# Shaping a minibinder for a MarR family regulator

The target is a MarR family transcriptional regulator from Actinomycetes, possibly one domain of the full protein.

Target sequence: MRSLTDTTTDQAPADPGADDDSLATQPIGYWSGVVHAAVTRHLRDAMARIDVTQPQYWVLNRVNGGPVAPSREEVVIQLTPLADGPHEIARVVDQLLHRGWLRIDAGQRLQLTDAGEAARLRLRESVTELRAVVHEGISDEEYVAALKVLRRMVANVGDNEGS

Starting 78-residue minibinder: QSSRVTGRQIKVFRSFLREEEELLERAKKVKRKRDDDGDDDDDEEEELIYLINNFFDLFFIFLSKFSPEQLRELARAQ

Modelled complex:
Amino acid sequence: MRSLTDTTTDQAPADPGADDDSLATQPIGYWSGVVHAAVTRHLRDAMARIDVTQPQYWVLNRVNGGPVAPSREEVVIQLTPLADGPHEIARVVDQLLHRGWLRIDAGQRLQLTDAGEAARLRLRESVTELRAVVHEGISDEEYVAALKVLRRMVANVGDNEGS
Amino acid sequence: QSSRVTGRQIKVFRSFLREEEELLERAKKVKRKRDDDGDDDDDEEEELIYLINNFFDLFFIFLSKFSPEQLRELARAQ
């Protein structure tokens, strides 16, 4: 039977100690990398369950995300820097048009169809559920404090950049 | 060997910063509306959290394409 305050977790096997003094000596880069990889993997898995690739996810959210619907050219220009190649975003837009999730309106702007909006809402639901899993056992206060620490560290490194 | 950040990349970076500002303004509105009504914060707040998380996912991916030298140049450019 584990003790009342069992600090043994199902985290990585490299847990040299879970008490506060031990944690204070451990590097932020290790833990931030582990968290990022774990969350990113779960997000990709959630997208895959709905048969959505990451670039398709980007396009759906970009088409939905602005006050004015974007043209095809605008989406391609804005998202190509994120992509793995110069033609990927254009191909992805074509895939979503073929799938019937996007349409081109009379003004040559991309719009989500009813099916596209339904797909976006399913993605939103899956991402929200993932966020709930990630936050389990973590209060909003703890989460905000952790982010403030991370943001401060980023600022410190940026303020001290040099030769 | 200095950074090789292009003008197009700087424009995209600035558009991310502008979008962040717009999301922060929207978040203030949702908070004020919630405080005034005191009851309806479910779907609108869920949508806003989703949009904010999507923004940071995209921004992270954008920044991950740059070398450390390029990231320093982007920081100086603003």
């Amino acid at each position: 039977m584990r003790s009342l305050t069992d600090t043994t977790t199902d985290q990585a096997p490299a847990d040299p100690g879970a008490d506060d003094d031990s944690l204070a000596t451990q590097p932020i880069g290790y833990w931030s990398g582990v968290v990022h990889a774990a969350v990113t993997r779960h997000l990709r898995d959630a997208m895959a369950r709905i048969d959505v690739t990451q670039p398709q996810y980007w396009v759906l959210n970009r088409v939905n995300g602005g006050p004015v619907a974007p043209s095809r050219e605008e989406v391609v220009i804005q998202l190509t820097p994120l992509a793995d190649g110069p033609h990927e975003i254009a191909r992805v837009v074509d895939q979503l048009l073929h799938r019937g999730w996007l349409r081109i309106d009379a003004g040559q702007r991309l719009q989500l169809t009813d099916a596209g909006e339904a797909a976006r809402l399913r993605l939103r639901e899956s991402v929200t559920e993932l966020r709930a899993v990630v936050h389990e056992g973590i209060s909003d206060e703890e989460y905000v404090a952790a982010l403030k620490v991370l943001r401060r560290m980023v600022a410190n490194v940026g303020d001290n950049e040099g030769s | 060997q200095s950074s090789r950040v292009t003008g197009r990349q700087i424009k995209v970076f600035r558009s991310f910063l502008r979008e962040e500002e717009e999301l922060l303004e929207r978040a203030k509105k949702v908070k004020r509306k919630r405080d005034d009504d005191g009851d309806d914060d479910d779907d609108e707040e869920e949508e806003l959290i989703y949009l904010i998380n999507n923004f940071f996912d995209l921004f992270f991916i954008f920044l991950s394409k740059f070398s450390p030298e390029q990231l320093r140049e982007l920081a100086r450019a603003q």

All structures and binding effects here are computed by a model, not measured.

The binder rests on the target mainly through its second helix. At one end, its D43, E46 and E47 face target R124, with E47 also reaching target R120. In the middle, binder Y50 lies among target Y57, N61, R124 and V127. Farther along, binder L58, I61 and F62 cover a nonpolar patch formed by target W58, P81 and L82. Substitutions always refer to the binder.

## 1. R8→K and R72→W

Binder R8, in helix 1, grazes target I77, while R72, in helix 3, rests against target E161. Evaluated for its effect on binding, the pair is predicted to be neutral, and the starting design stays.

K8 has no lasting contact, and W72 only brushes target E161. Both positions appear peripheral.

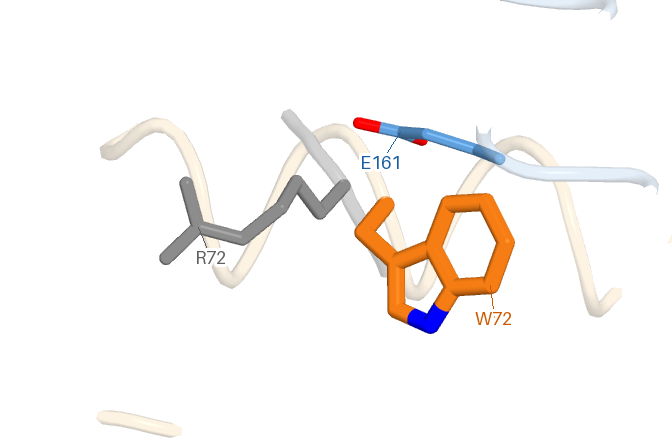
R72→W beside target E161, with the old side chain gray, the new one orange and the target blue. Dashes in these pictures mark polar contacts in a single prediction; the text follows the consensus of the predictions, so the two can differ.

## 2. Y50→F and I61→T

Binder Y50 hydrogen-bonds to target N61 within its central site, and I61 lies against target W58 and L82. Predicted affinity improves over the starting design, and both substitutions are kept.

F50 gives up the hydrogen bond but adds target L123 to its neighbors, while T61 retains both partners. Elsewhere, binder E19 forms a salt bridge with target R62, binder D57 hydrogen-bonds to target Q54 and W58, and binder N53 loses its bond to target R131. The partly nonpolar site may suit a ring without a hydroxyl, but neither substitution can be credited alone.

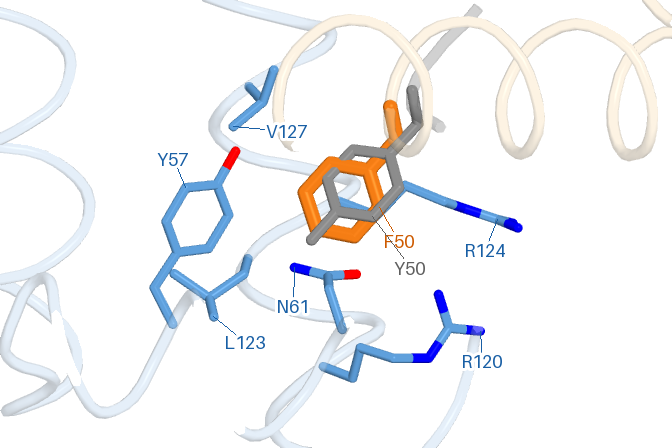
Y50→F among target Y57, N61, R120, L123, R124 and V127.

## 3. D43→N and E46→D

Both binder acids form salt bridges with target R124, and E46 also hydrogen-bonds to target T128. In the model, this variant underperforms the best design so far and is dropped.

N43 offers target R124 only a hydrogen bond, and the shorter D46 hardly reaches it. Losing both salt bridges and the bond to target T128 probably explains the decline.

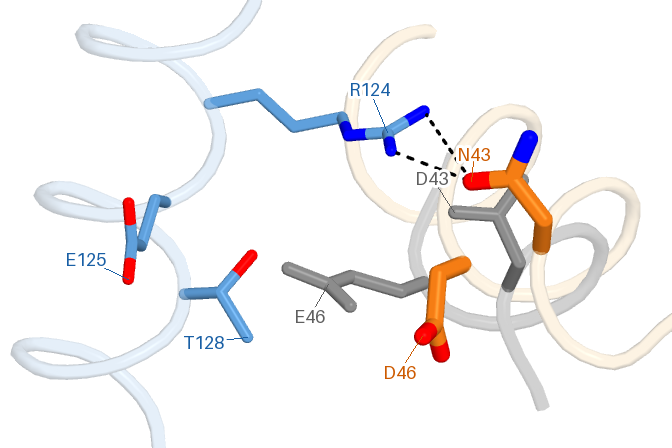
D43→N and E46→D near target R124, E125 and T128.

## 4. E47→K and R76→E

Binder E47 pairs with target R120 and R124 and hydrogen-bonds to target N64. R76, in helix 3, has no persistent partner. For these substitutions, the model expects binding to fall sharply, so neither is kept.

The binder can no longer be placed reliably. A lysine facing two arginines plausibly turns attraction into repulsion, although R76→E may contribute.

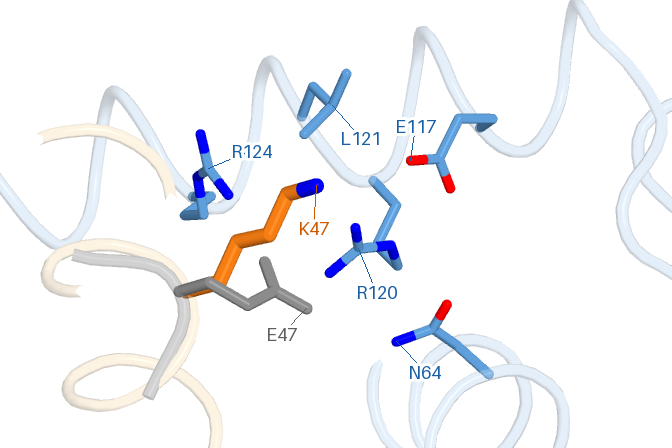
E47→K overlaid on the earlier design's pose, near target N64, R120 and R124.

## 5. E47→Q and N53→L

Binder E47 bridges the two target arginines, while N53 lightly touches target Y57 and R131. The computed verdict on binding is strongly unfavorable, and the variant is discarded.

No dependable arrangement of the complex emerges. Glutamine has roughly glutamate's size without its charge, which suggests that charge matters here, but the leucine's effect cannot be separated.

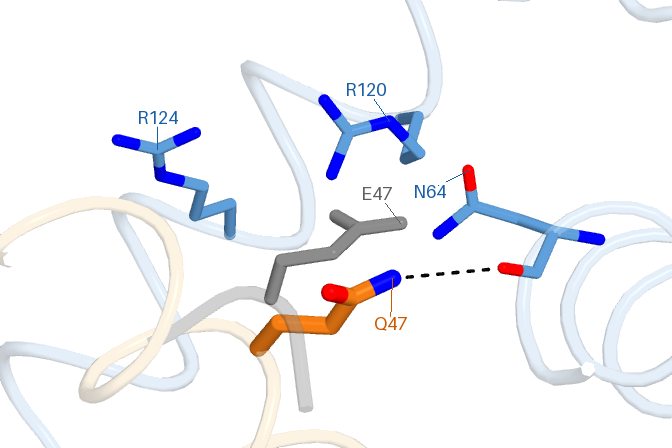
E47→Q with target N64, R120 and R124.

## 6. D57→S

Binder D57, in helix 2, hydrogen-bonds to target Q54 and W58. Predicted affinity declines steeply from the best design so far, so aspartate stays.

The model is unsure where this variant sits. Serine is shorter and uncharged, and probably cannot replace a carboxylate that accepts hydrogen bonds from two partners.

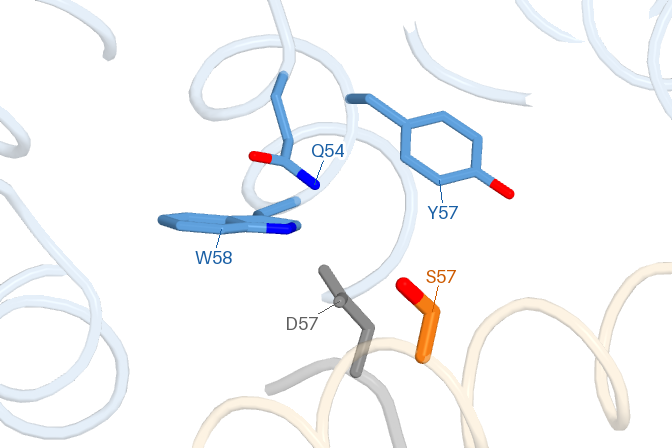
D57→S beside target Q54, Y57 and W58.

## 7. E46→Q and E47→Q

These neighboring binder glutamates both pair with target R124, and E47 also pairs with target R120. The variant is predicted to underperform the best design so far by a wide margin and is set aside.

Its placement is too uncertain for contacts to be read. Amides can hydrogen-bond but cannot form salt bridges, so the likely cost is lost attraction to the arginines.

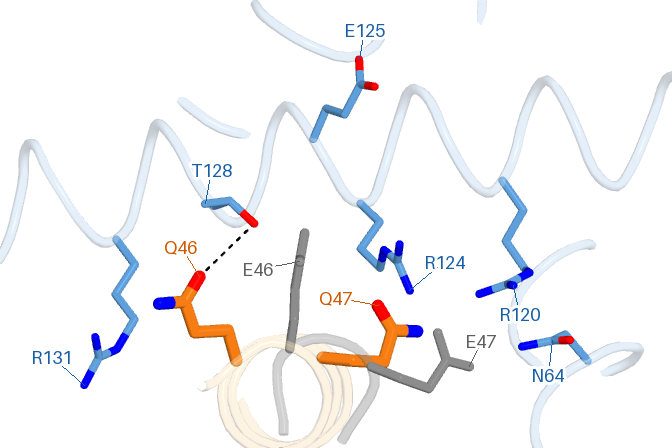
E46→Q and E47→Q near target N64, R120, R124 and T128.

## 8. N53→E

Binder N53, midway along helix 2, only skims target Y57 and R131. The model expects binding to rise, and E53 is carried forward.

The longer side chain reaches target V127. Binder N54 gains a backbone hydrogen bond with target Y57, and binder D57 settles against that same tyrosine. Closer packing may explain the gain, perhaps helped by a negative charge near target R131.

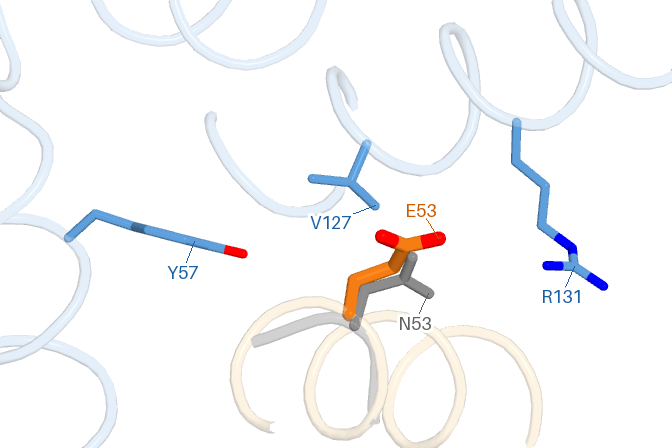
N53→E among target Y57, V127 and R131.

## 9. F50→W and E53→S

Binder F50 nestles among target Y57, N61, R120, L123, R124 and V127, the last of which E53 also touches. The predicted effect on binding is unfavorable, and neither substitution is retained.

W50 gains a hydrogen bond to target N64 but leaves target V127, which S53 scarcely reaches. Binder I49 now meets target T128, but binder E46 loses its bond there, and binder F62 leaves target P81 and L82. The larger ring, the shorter serine or both may shift the helix.

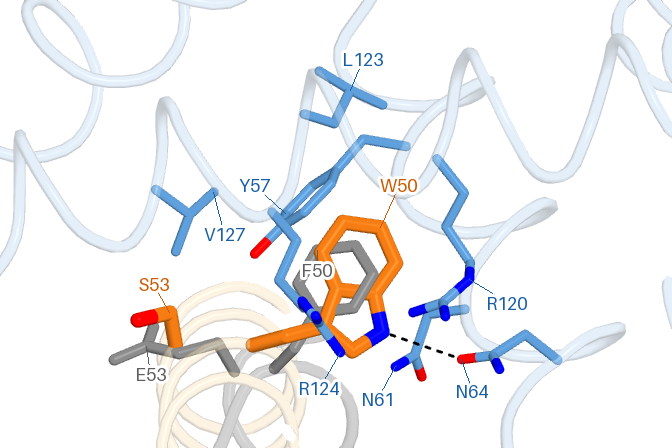
F50→W and E53→S with target Y57, N61, N64, R124 and V127.

## 10. K65→W

Binder K65, late in helix 2, lies against target L82, hydrogen-bonds to its backbone and forms a salt bridge with target D84. Modelled affinity declines from the best design so far, so lysine remains.

W65 keeps the contacts with target L82 and touches target D84, but cannot pair with its charge. Binder F62 also parts from target L82. Added bulk seems a poor exchange for the salt bridge.

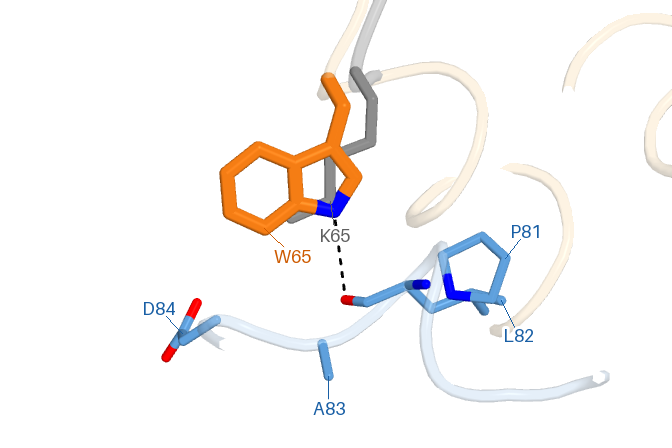
K65→W beside target P81, L82, A83 and D84.

## 11. E73→Q

Binder E73, in helix 3, makes no sustained contact with the target. In predicted binding, the variant roughly matches the best design so far, which stays unchanged.

Q73 likewise finds no partner, so this charge probably matters little to the interface.

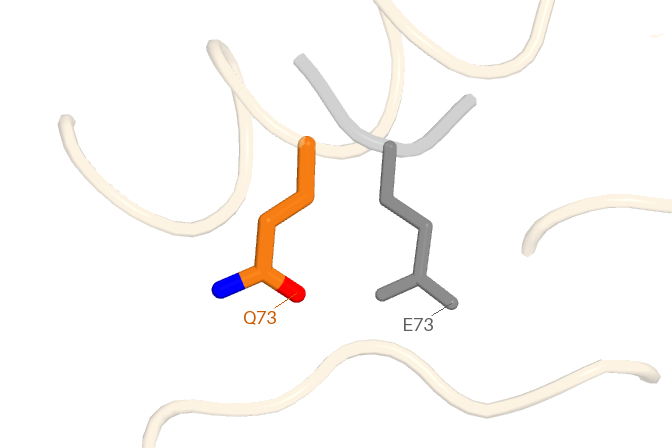
E73→Q, with no target residue near enough to draw.

## 12. E47→A

Binder E47 holds salt bridges to target R120 and R124. The model expects binding to fall heavily, and alanine is rejected.

The complex has no trustworthy geometry. This single substitution ties the loss to position 47, most likely through removal of its carboxylate.

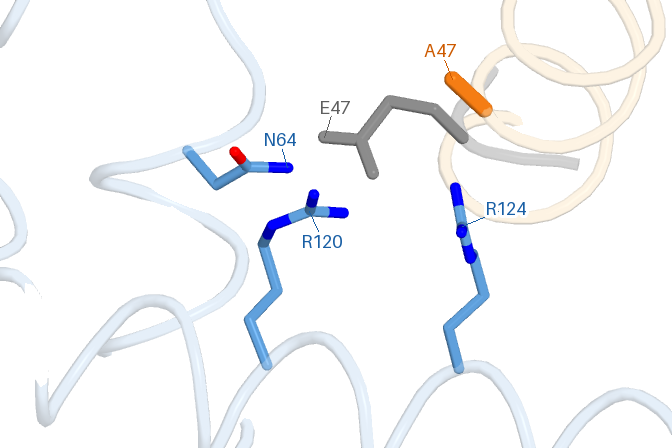
E47→A near target N64, R120 and R124.

## 13. L17→A and T61→A

Binder L17, in helix 1, has no regular target contact, while T61 touches target W58 and L82. The computed call on binding is unfavorable, and the pair is dropped.

A61 keeps both partners, A17 gains none, and binder N54 merely changes how it hydrogen-bonds to target Y57. These contacts do not explain the decline.

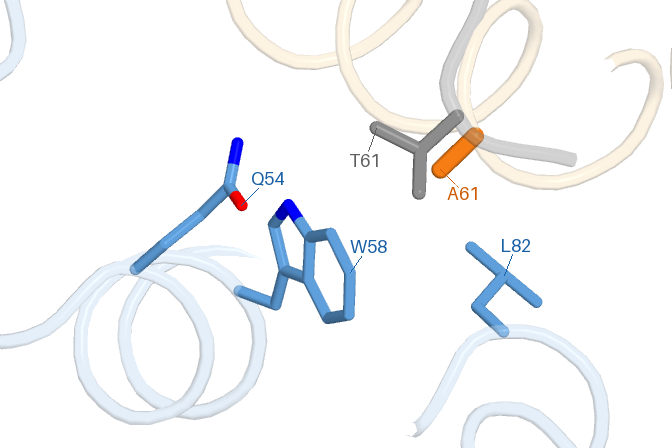
T61→A beside target Q54, W58 and L82.

## 14. L58→M and S67→T

Binder L58 rests on target W58 and L82, while S67 lies in a loop without a stable target partner. Predicted affinity improves over the best design so far, and both substitutions are adopted.

M58 keeps the same neighbors, and T67 remains unengaged. Binder V12 gains contact with target P81 as binder T61 leaves target L82. Flexible methionine may fit this patch better, though an indirect effect of the loop change is also possible.

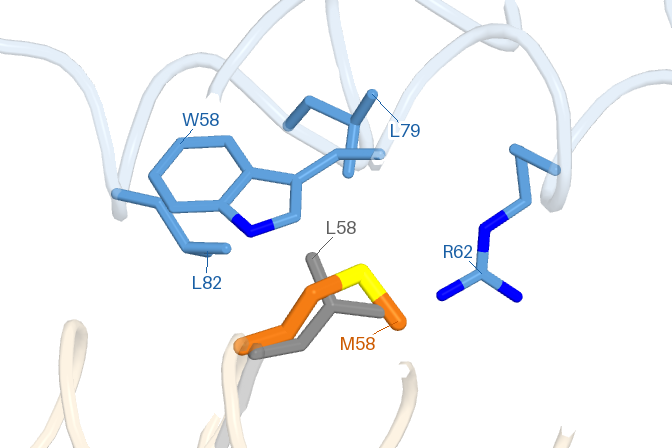
L58→M among target W58, R62, L79 and L82.

## 15. S15→A and E47→D

Binder S15, in helix 1, has no consistent contact. E47 pairs with target R120 and R124 and hydrogen-bonds to target N64. The variant's modelled binding about equals that of the best design so far, so it is not adopted.

A15 stays uninvolved, and D47 keeps both salt bridges without the hydrogen bond. Binder L51 and E53 gain packing against target G65 and R131, respectively. Negative charge thus appears more important than length at position 47.

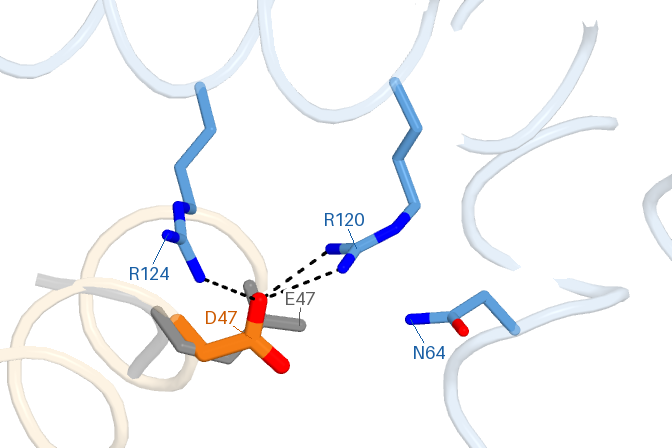
E47→D with target N64, R120 and R124.

## The final design and what the target favors

The best design overall is variant 14, carrying Y50→F, N53→E, L58→M, I61→T and S67→T. Its predicted binding is far better than the starting design's, and its interface is modelled with confidence.

Final sequence: QSSRVTGRQIKVFRSFLREEEELLERAKKVKRKRDDDGDDDDDEEEELIFLIENFFDMFFTFLSKFTPEQLRELARAQ

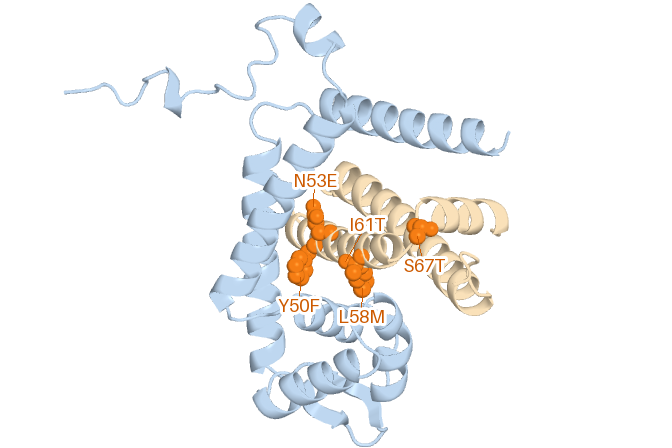
The final complex, with the target pale blue, the binder pale orange and substituted side chains as orange spheres.

The predictions favor a binder helix that is acidic toward the target's arginines and largely nonpolar toward its W58 and L82. The clearest needs are a negative charge at binder position 47, from glutamate or aspartate, and binder D57 facing target Q54 and W58. Binder D43 and E46 together support the pairing with target R124, while binder E53 reaches target V127 and, in the final complex, pairs with target R131.

For packing, the favored binder has phenylalanine at 50, methionine at 58 and threonine at 61, though none is tested alone. Binder F62 covers target P81 and L82, and binder K65 supplies a positive charge for target D84.

The predictions argue against neutralizing or reversing the charge at binder position 47, serine at 57 and tryptophan at 65. They also disfavor the pairs D43→N with E46→D, F50→W with E53→S, and L17→A with T61→A.